Fitting a minibinder to a DUF4367 domain

How does a small protein grip a surface where exposed backbone and hydrophobic side chains lie among acidic groups? Polar groups that lose their water need new partners, while the hydrophobic ones need a close fit. That is the problem posed by our target, a DUF4367 domain-containing protein from Tissierellales.

Here is the target sequence: MKKYLLMLMIFIMVFTFTGCKSSTSRDNSIETSKDYIQYENDTYNFSLQLPKSWEGKYYIEEVNNELYFYHKNDLDDGRKIELFTLHISNTKEEWEELQKQYEDICLIDKIYEDEQGIISITYPTDVPYGDDEKEYCEEYNKMEDDISNIQKSIDRIK

Here is the starting minibinder, 80 residues long: MRYRRVLGPNSPSANAKPVDEAGIKRAAERISKYPAVVSAEPEYSEGWKFYYLAIYLKGFDEPIEARVFNPDTVKLRLEQ

Every structure, and every judgment of binding drawn from it, is computed rather than measured. At the outset, the binder's Trp48 nestles between a target loop and helix, Glu65 and Arg67 hydrogen-bond to that loop's backbone, and an N-terminal binder loop lies across target Ile105, Leu107 and Tyr123. Each step modifies the best design so far, which we call the parent sequence.

We begin with histidine in place of Pro12, and the prediction suggests unchanged binding. Either ring rests against target Tyr123 from the N-terminal loop, so proline's rigidity seems dispensable. The parent sequence stays.

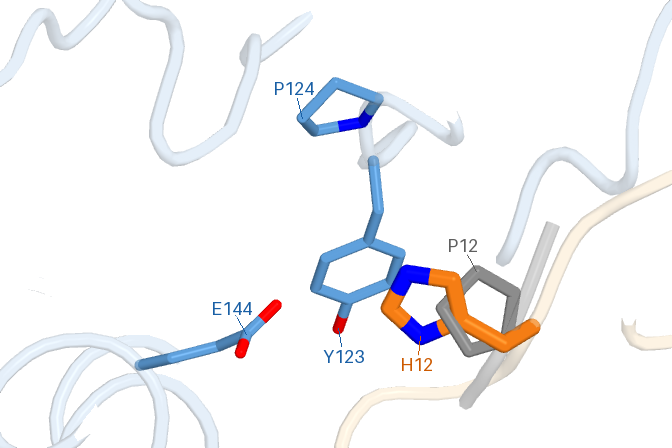
Histidine (orange) in place of Pro12 (gray), with target Tyr123, Pro124 and Glu144 in blue. Throughout, dashed lines are the polar contacts of just the one model drawn; only those that persist from model to model count as bonds in the text.

Next come aspartate in place of Ser11 and histidine in place of Lys17. Predicted target engagement is reduced. In the parent sequence, Ser11 touches target Leu107 and Lys17 has no steady partner; the variant cannot be placed with confidence. A carboxylate beside leucine may be costly, but we cannot separate the two loop substitutions, and neither is kept.

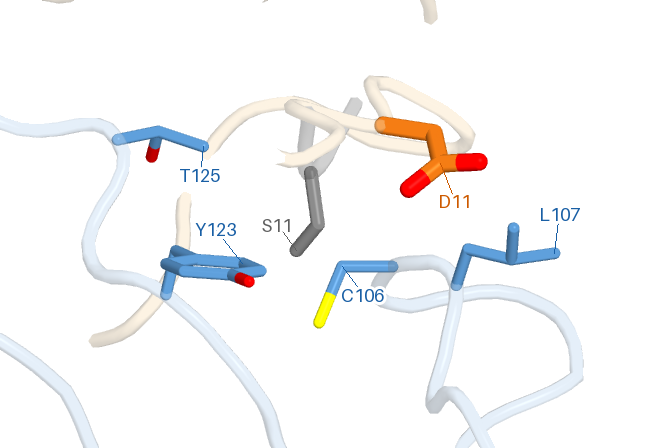
Aspartate in place of Ser11, with target Cys106, Leu107, Tyr123 and Thr125.

Lysine in place of Tyr52, on the binder's second strand, is expected to leave complex formation unaffected. Lysine preserves the contact with target Val127 and adds a salt bridge to Asp131, but the backbones of binder Glu46 and Gly47 lose their hydrogen bonds to that aspartate. The trade apparently cancels out, and tyrosine stays.

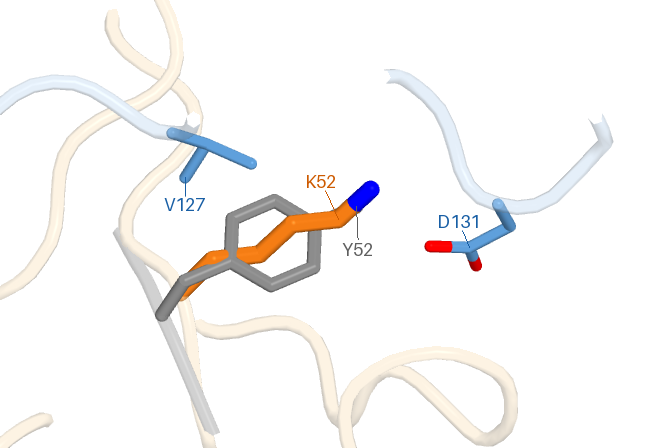
Lysine in place of Tyr52, with target Val127 and Asp131.

With phenylalanine in place of both Ser11 and Arg67, computed binding deteriorates sharply, and no reliable arrangement emerges. Ser11 merely leans on target Leu107, whereas Arg67 bonds to the target backbone from Pro124 to Asp126 and pairs with Glu144. Phenylalanine's side chain offers neither charge nor hydrogen bonds, so I suspect position 67, though this step does not isolate it. Both are dropped.

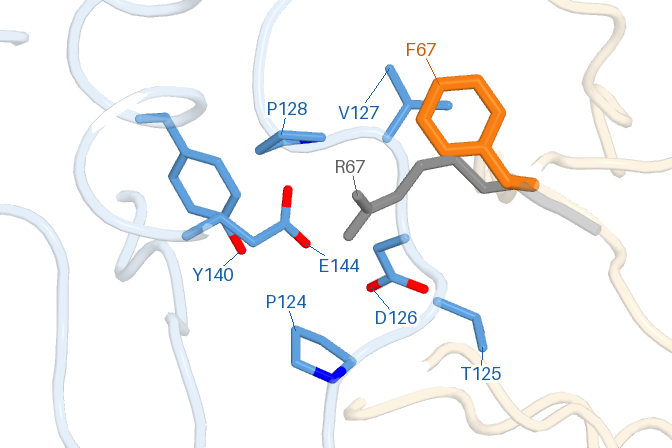
Phenylalanine in place of Arg67, with target Pro124 through Pro128, Tyr140 and Glu144.

Carrying tryptophan in place of Ser11, the binder is predicted to attach about as firmly as before. The indole reaches target Cys106 as well as Leu107, and binder Asn10 gains a backbone hydrogen bond with target Ile105. There seems to be room for bulk, but the added contacts bring no clear benefit, so serine remains.

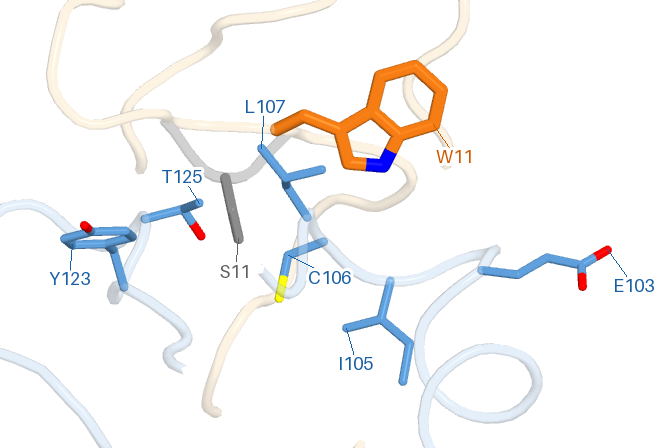
Tryptophan in place of Ser11, with target Ile105, Cys106 and Leu107.

The variant with arginine in place of Pro12 and valine in place of Ala66 is a stronger predicted binder. Arg12 still lies against target Tyr123 and adds a salt bridge to Glu144. On the third strand, Val66 meets target Asp126, which alanine only grazes. Binder Arg5 also pairs with Asp126, while Val6 and Ala14 pick up target Ile105 and Ile147, respectively. Charge pairing and packing may both contribute, and both substitutions enter the parent sequence.

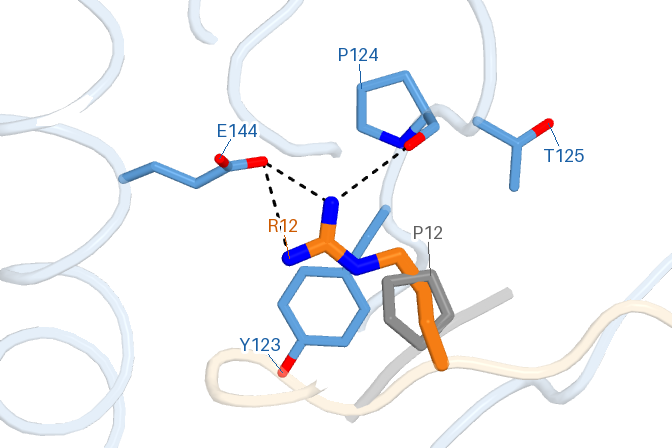
Arginine in place of Pro12, with target Tyr123, Pro124, Thr125 and Glu144.

Modelling isoleucine in place of Ser11 suggests unchanged binding. The branched side chain only brushes serine's partner, target Leu107, while binder Asn10 settles against target Thr125. Hydrophobicity alone seems insufficient here, and we keep serine.

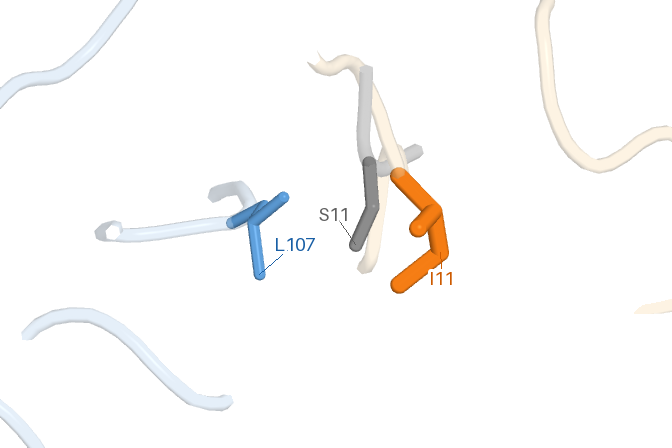
Isoleucine in place of Ser11, with target Leu107.

With isoleucine in place of Leu7 and methionine in place of Phe50, predicted engagement is comparable to that of the parent sequence. Loop position 7 stays peripheral, and on the second strand methionine covers target Val127 as phenylalanine does. Binder Ala14 gains a backbone hydrogen bond to target Tyr123, while Val66 loses target Asp126. Neither substitution goes forward.

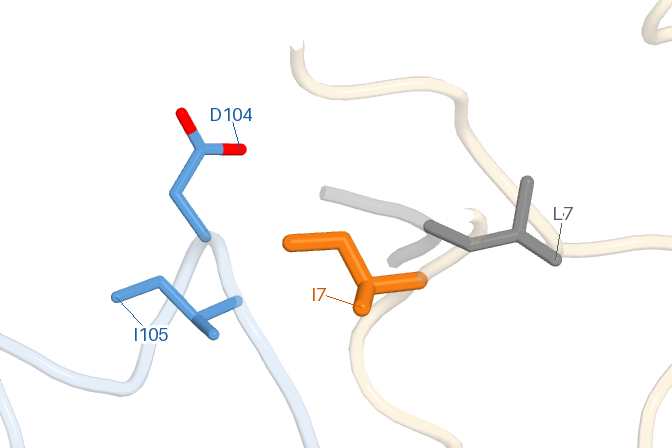
Isoleucine in place of Leu7, with target Asp104 and Ile105.

Methionine in place of Tyr52, together with lysine in place of Arg77, is predicted to strongly disfavor complex formation. Locally, little explains this: Met52 retains target Val127, and Lys77 forms a salt bridge with target Asp104, which the loop's arginine by now scarcely reaches. Elsewhere, though, binder Arg5, Ala14 and Phe50 lose target Asp126, Ile147 and Val127, respectively. Those losses may outweigh the gains, and the pair is discarded.

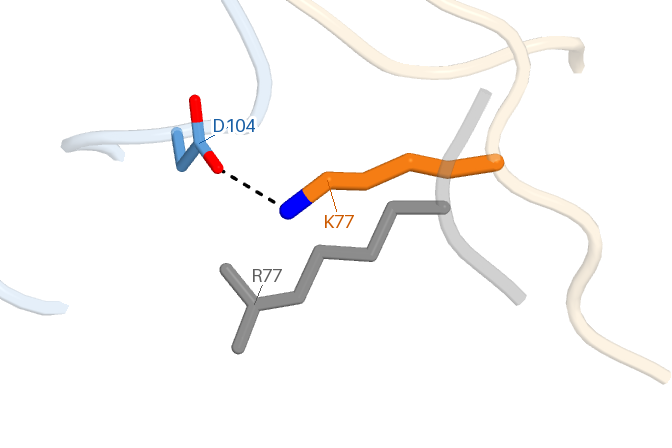
Lysine in place of Arg77, with target Asp104.

With phenylalanine in place of Trp48, computed binding improves. This loop residue keeps the same target neighbours: Pro128, Tyr129, Cys137, Tyr140 and Asn141. The indole's hydrogen bond to the Tyr129 backbone gives way to one from the binder's backbone to Asn141, the binder shifts, and its Glu46 comes against target Asp131. Perhaps the smaller ring seats more comfortably. Phe48 joins the parent sequence.

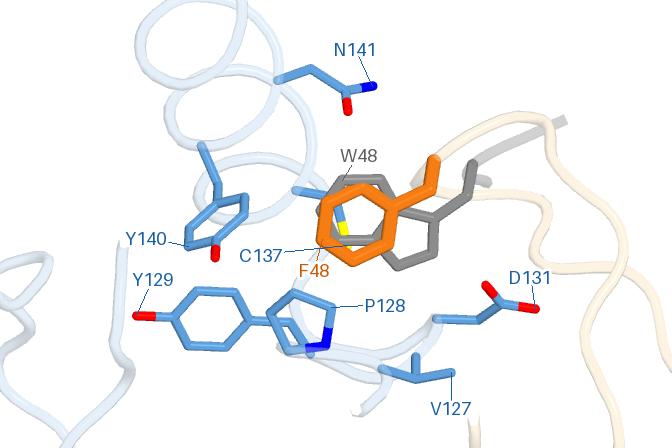
Phenylalanine in place of Trp48, with target Pro128, Tyr129, Cys137, Tyr140 and Asn141.

Carrying isoleucine in place of Phe48 and valine in place of Phe69, the binder is expected to attach far less firmly. Ile48 keeps the backbone hydrogen bond but packs against only target Pro128 and Cys137, and loop position 69 lets go of target Thr125. The binder moves, and its Arg67 loses a bond to target Pro124. Smaller branched groups probably cannot cover what the rings do, though either substitution could dominate. Both phenylalanines stay.

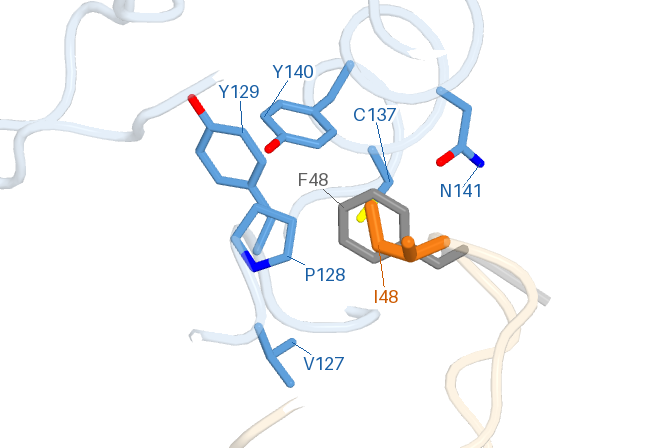
Isoleucine in place of Phe48, with target Pro128, Tyr129, Cys137, Tyr140 and Asn141.

The variant with valine in place of Leu7 is an equivalent binder in the prediction. Although the pose shifts, valine only skims target Ile105 and Cys106, much as leucine skims Ile105. That fits a position with little to bury, and leucine is retained.

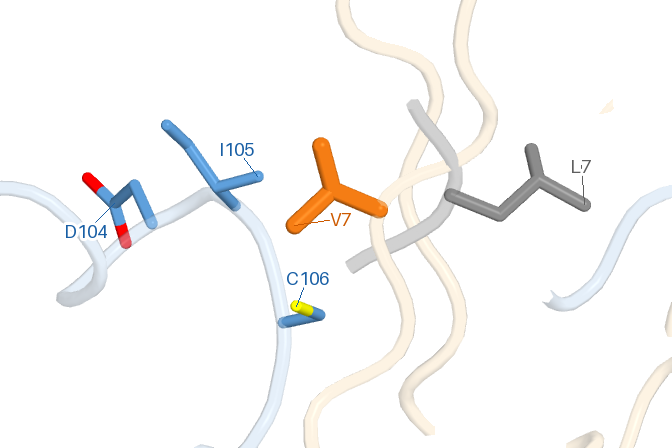
Valine in place of Leu7, with target Asp104, Ile105 and Cys106.

Modelling leucine in place of Pro9 with arginine in place of Glu43 suggests better binding. Proline hardly reaches the target, whereas Leu9, in a shifted pose, lies against target Asp104 and pairs backbone to backbone with Ile105. Binder Arg77 also meets Ile105. Replacing proline frees an amide and loosens the loop, which may help. Arg43, on the first strand, has no steady contact, like the glutamate before it, but its charge could suit this acidic site. Both carry forward.

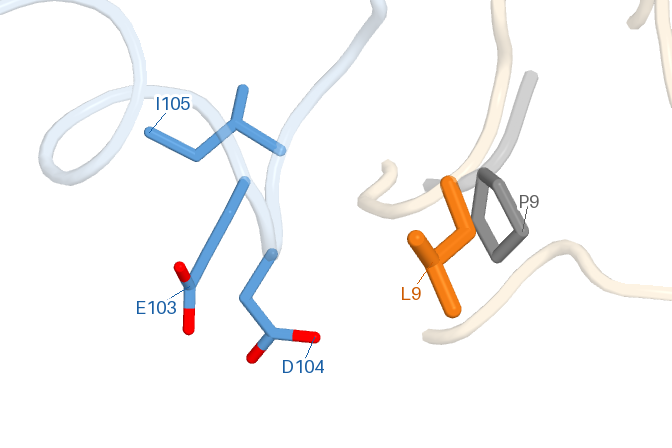
Leucine in place of Pro9, with target Glu103, Asp104 and Ile105.

With arginine in place of Ser13 and lysine in place of Arg67, predicted engagement is about the same. Ser13 only grazes target Tyr123, while Arg13 reaches target Leu107 and pairs with Asp109. Lys67 keeps the salt bridge to target Glu144 and the backbone pairing with Thr125, but lacks arginine's side-chain bonds to the target backbone. Gain may offset loss, and the parent sequence stands.

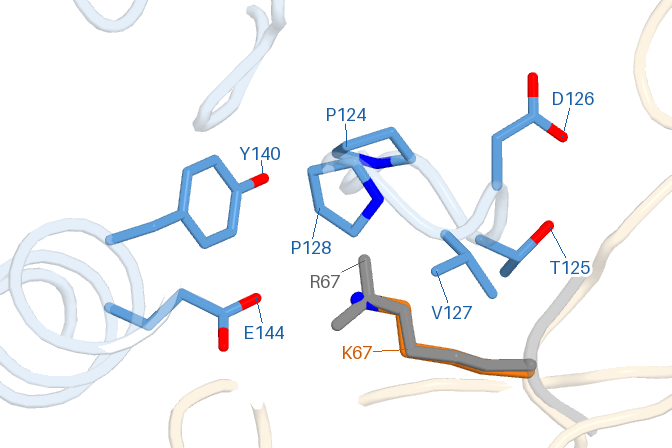
Lysine in place of Arg67, with target Pro124, Thr125, Asp126 and Glu144.

Tyrosine in place of Phe48 is predicted to disfavor complex formation greatly. Tyrosine bonds to the backbone of target Tyr129 and touches Val127, but gives up Tyr140 and the backbone bond to Asn141; binder Glu46 also stops packing against target Asp131. Tryptophan bonds to Tyr129 too, so satisfying a polar group may hold either ring in a poorer position. Phenylalanine stays.

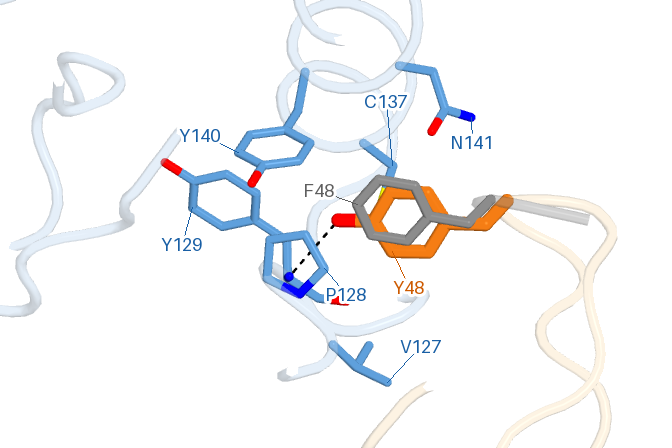
Tyrosine in place of Phe48, with target Val127, Tyr129, Tyr140 and Asn141.

With leucine in place of Ser11 and serine in place of Asn15, computed binding improves. Leu11 surrenders the hydrogen bond that serine now makes to the backbone of target Leu107, but covers both Cys106 and Leu107. Binder positions 14 and 15 withdraw from target Ser148. Binder Arg5 gains target Cys106 and a bond to the Tyr123 backbone, and Leu9 adds backbone pairing with target Asp104. Since tryptophan and isoleucine bring no gain at 11 in earlier backgrounds, leucine's shape, the remodelled loop or Ser15 may matter. Both substitutions are kept.

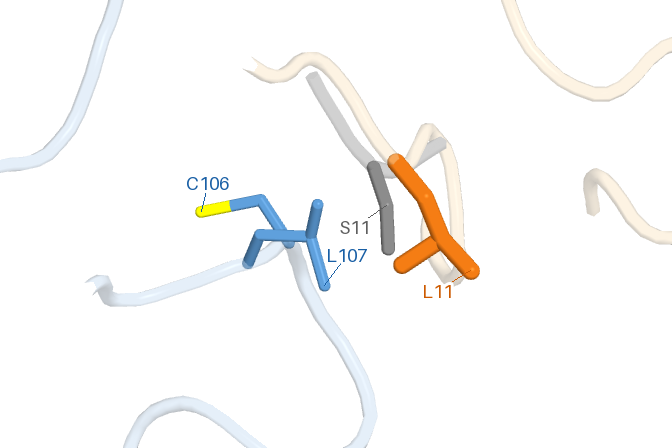
Leucine in place of Ser11, with target Cys106 and Leu107.

That gives our best design, predicted to bind far better than the start, with a confidently modelled interface: MRYRRVLGLNLRSASAKPVDEAGIKRAAERISKYPAVVSAEPRYSEGFKFYYLAIYLKGFDEPIEVRVFNPDTVKLRLEQ

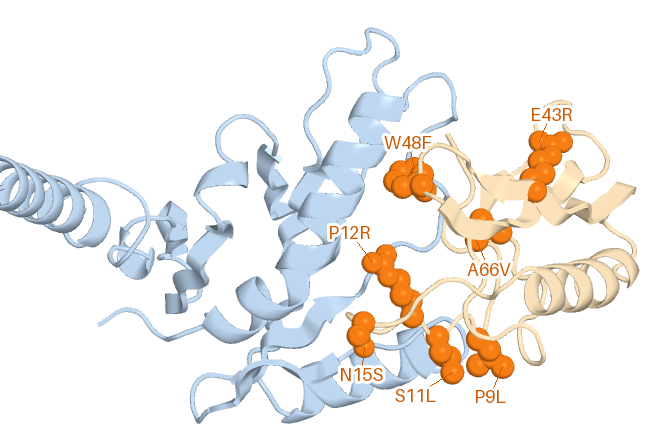
The final complex, with the target pale blue, the binder pale orange and side chains that differ from the start as orange spheres.

So what does this target want? The predictions favor phenylalanine at binder position 48, between the target's loop and helix, and single substitutions isolate that preference. They favor positive side chains at 12 and 67 near target Glu144, backbone pairing from 65 and 67, and packing from 50, 52 and 69 over target Val127 and Thr125. On the evidence of paired substitutions, they also favor valine at 66 and leucines at 9 and 11, with that loop's backbone bonded to target Asp104 and Ile105.

They argue against tyrosine or tryptophan at 48 and, less cleanly, against aspartate at 11, phenylalanine at 67, small branched residues at 48 and 69 together, and Met52 combined with Lys77. A new salt bridge is no guarantee of better predicted binding, so always ask what the rest of the interface gives up for it.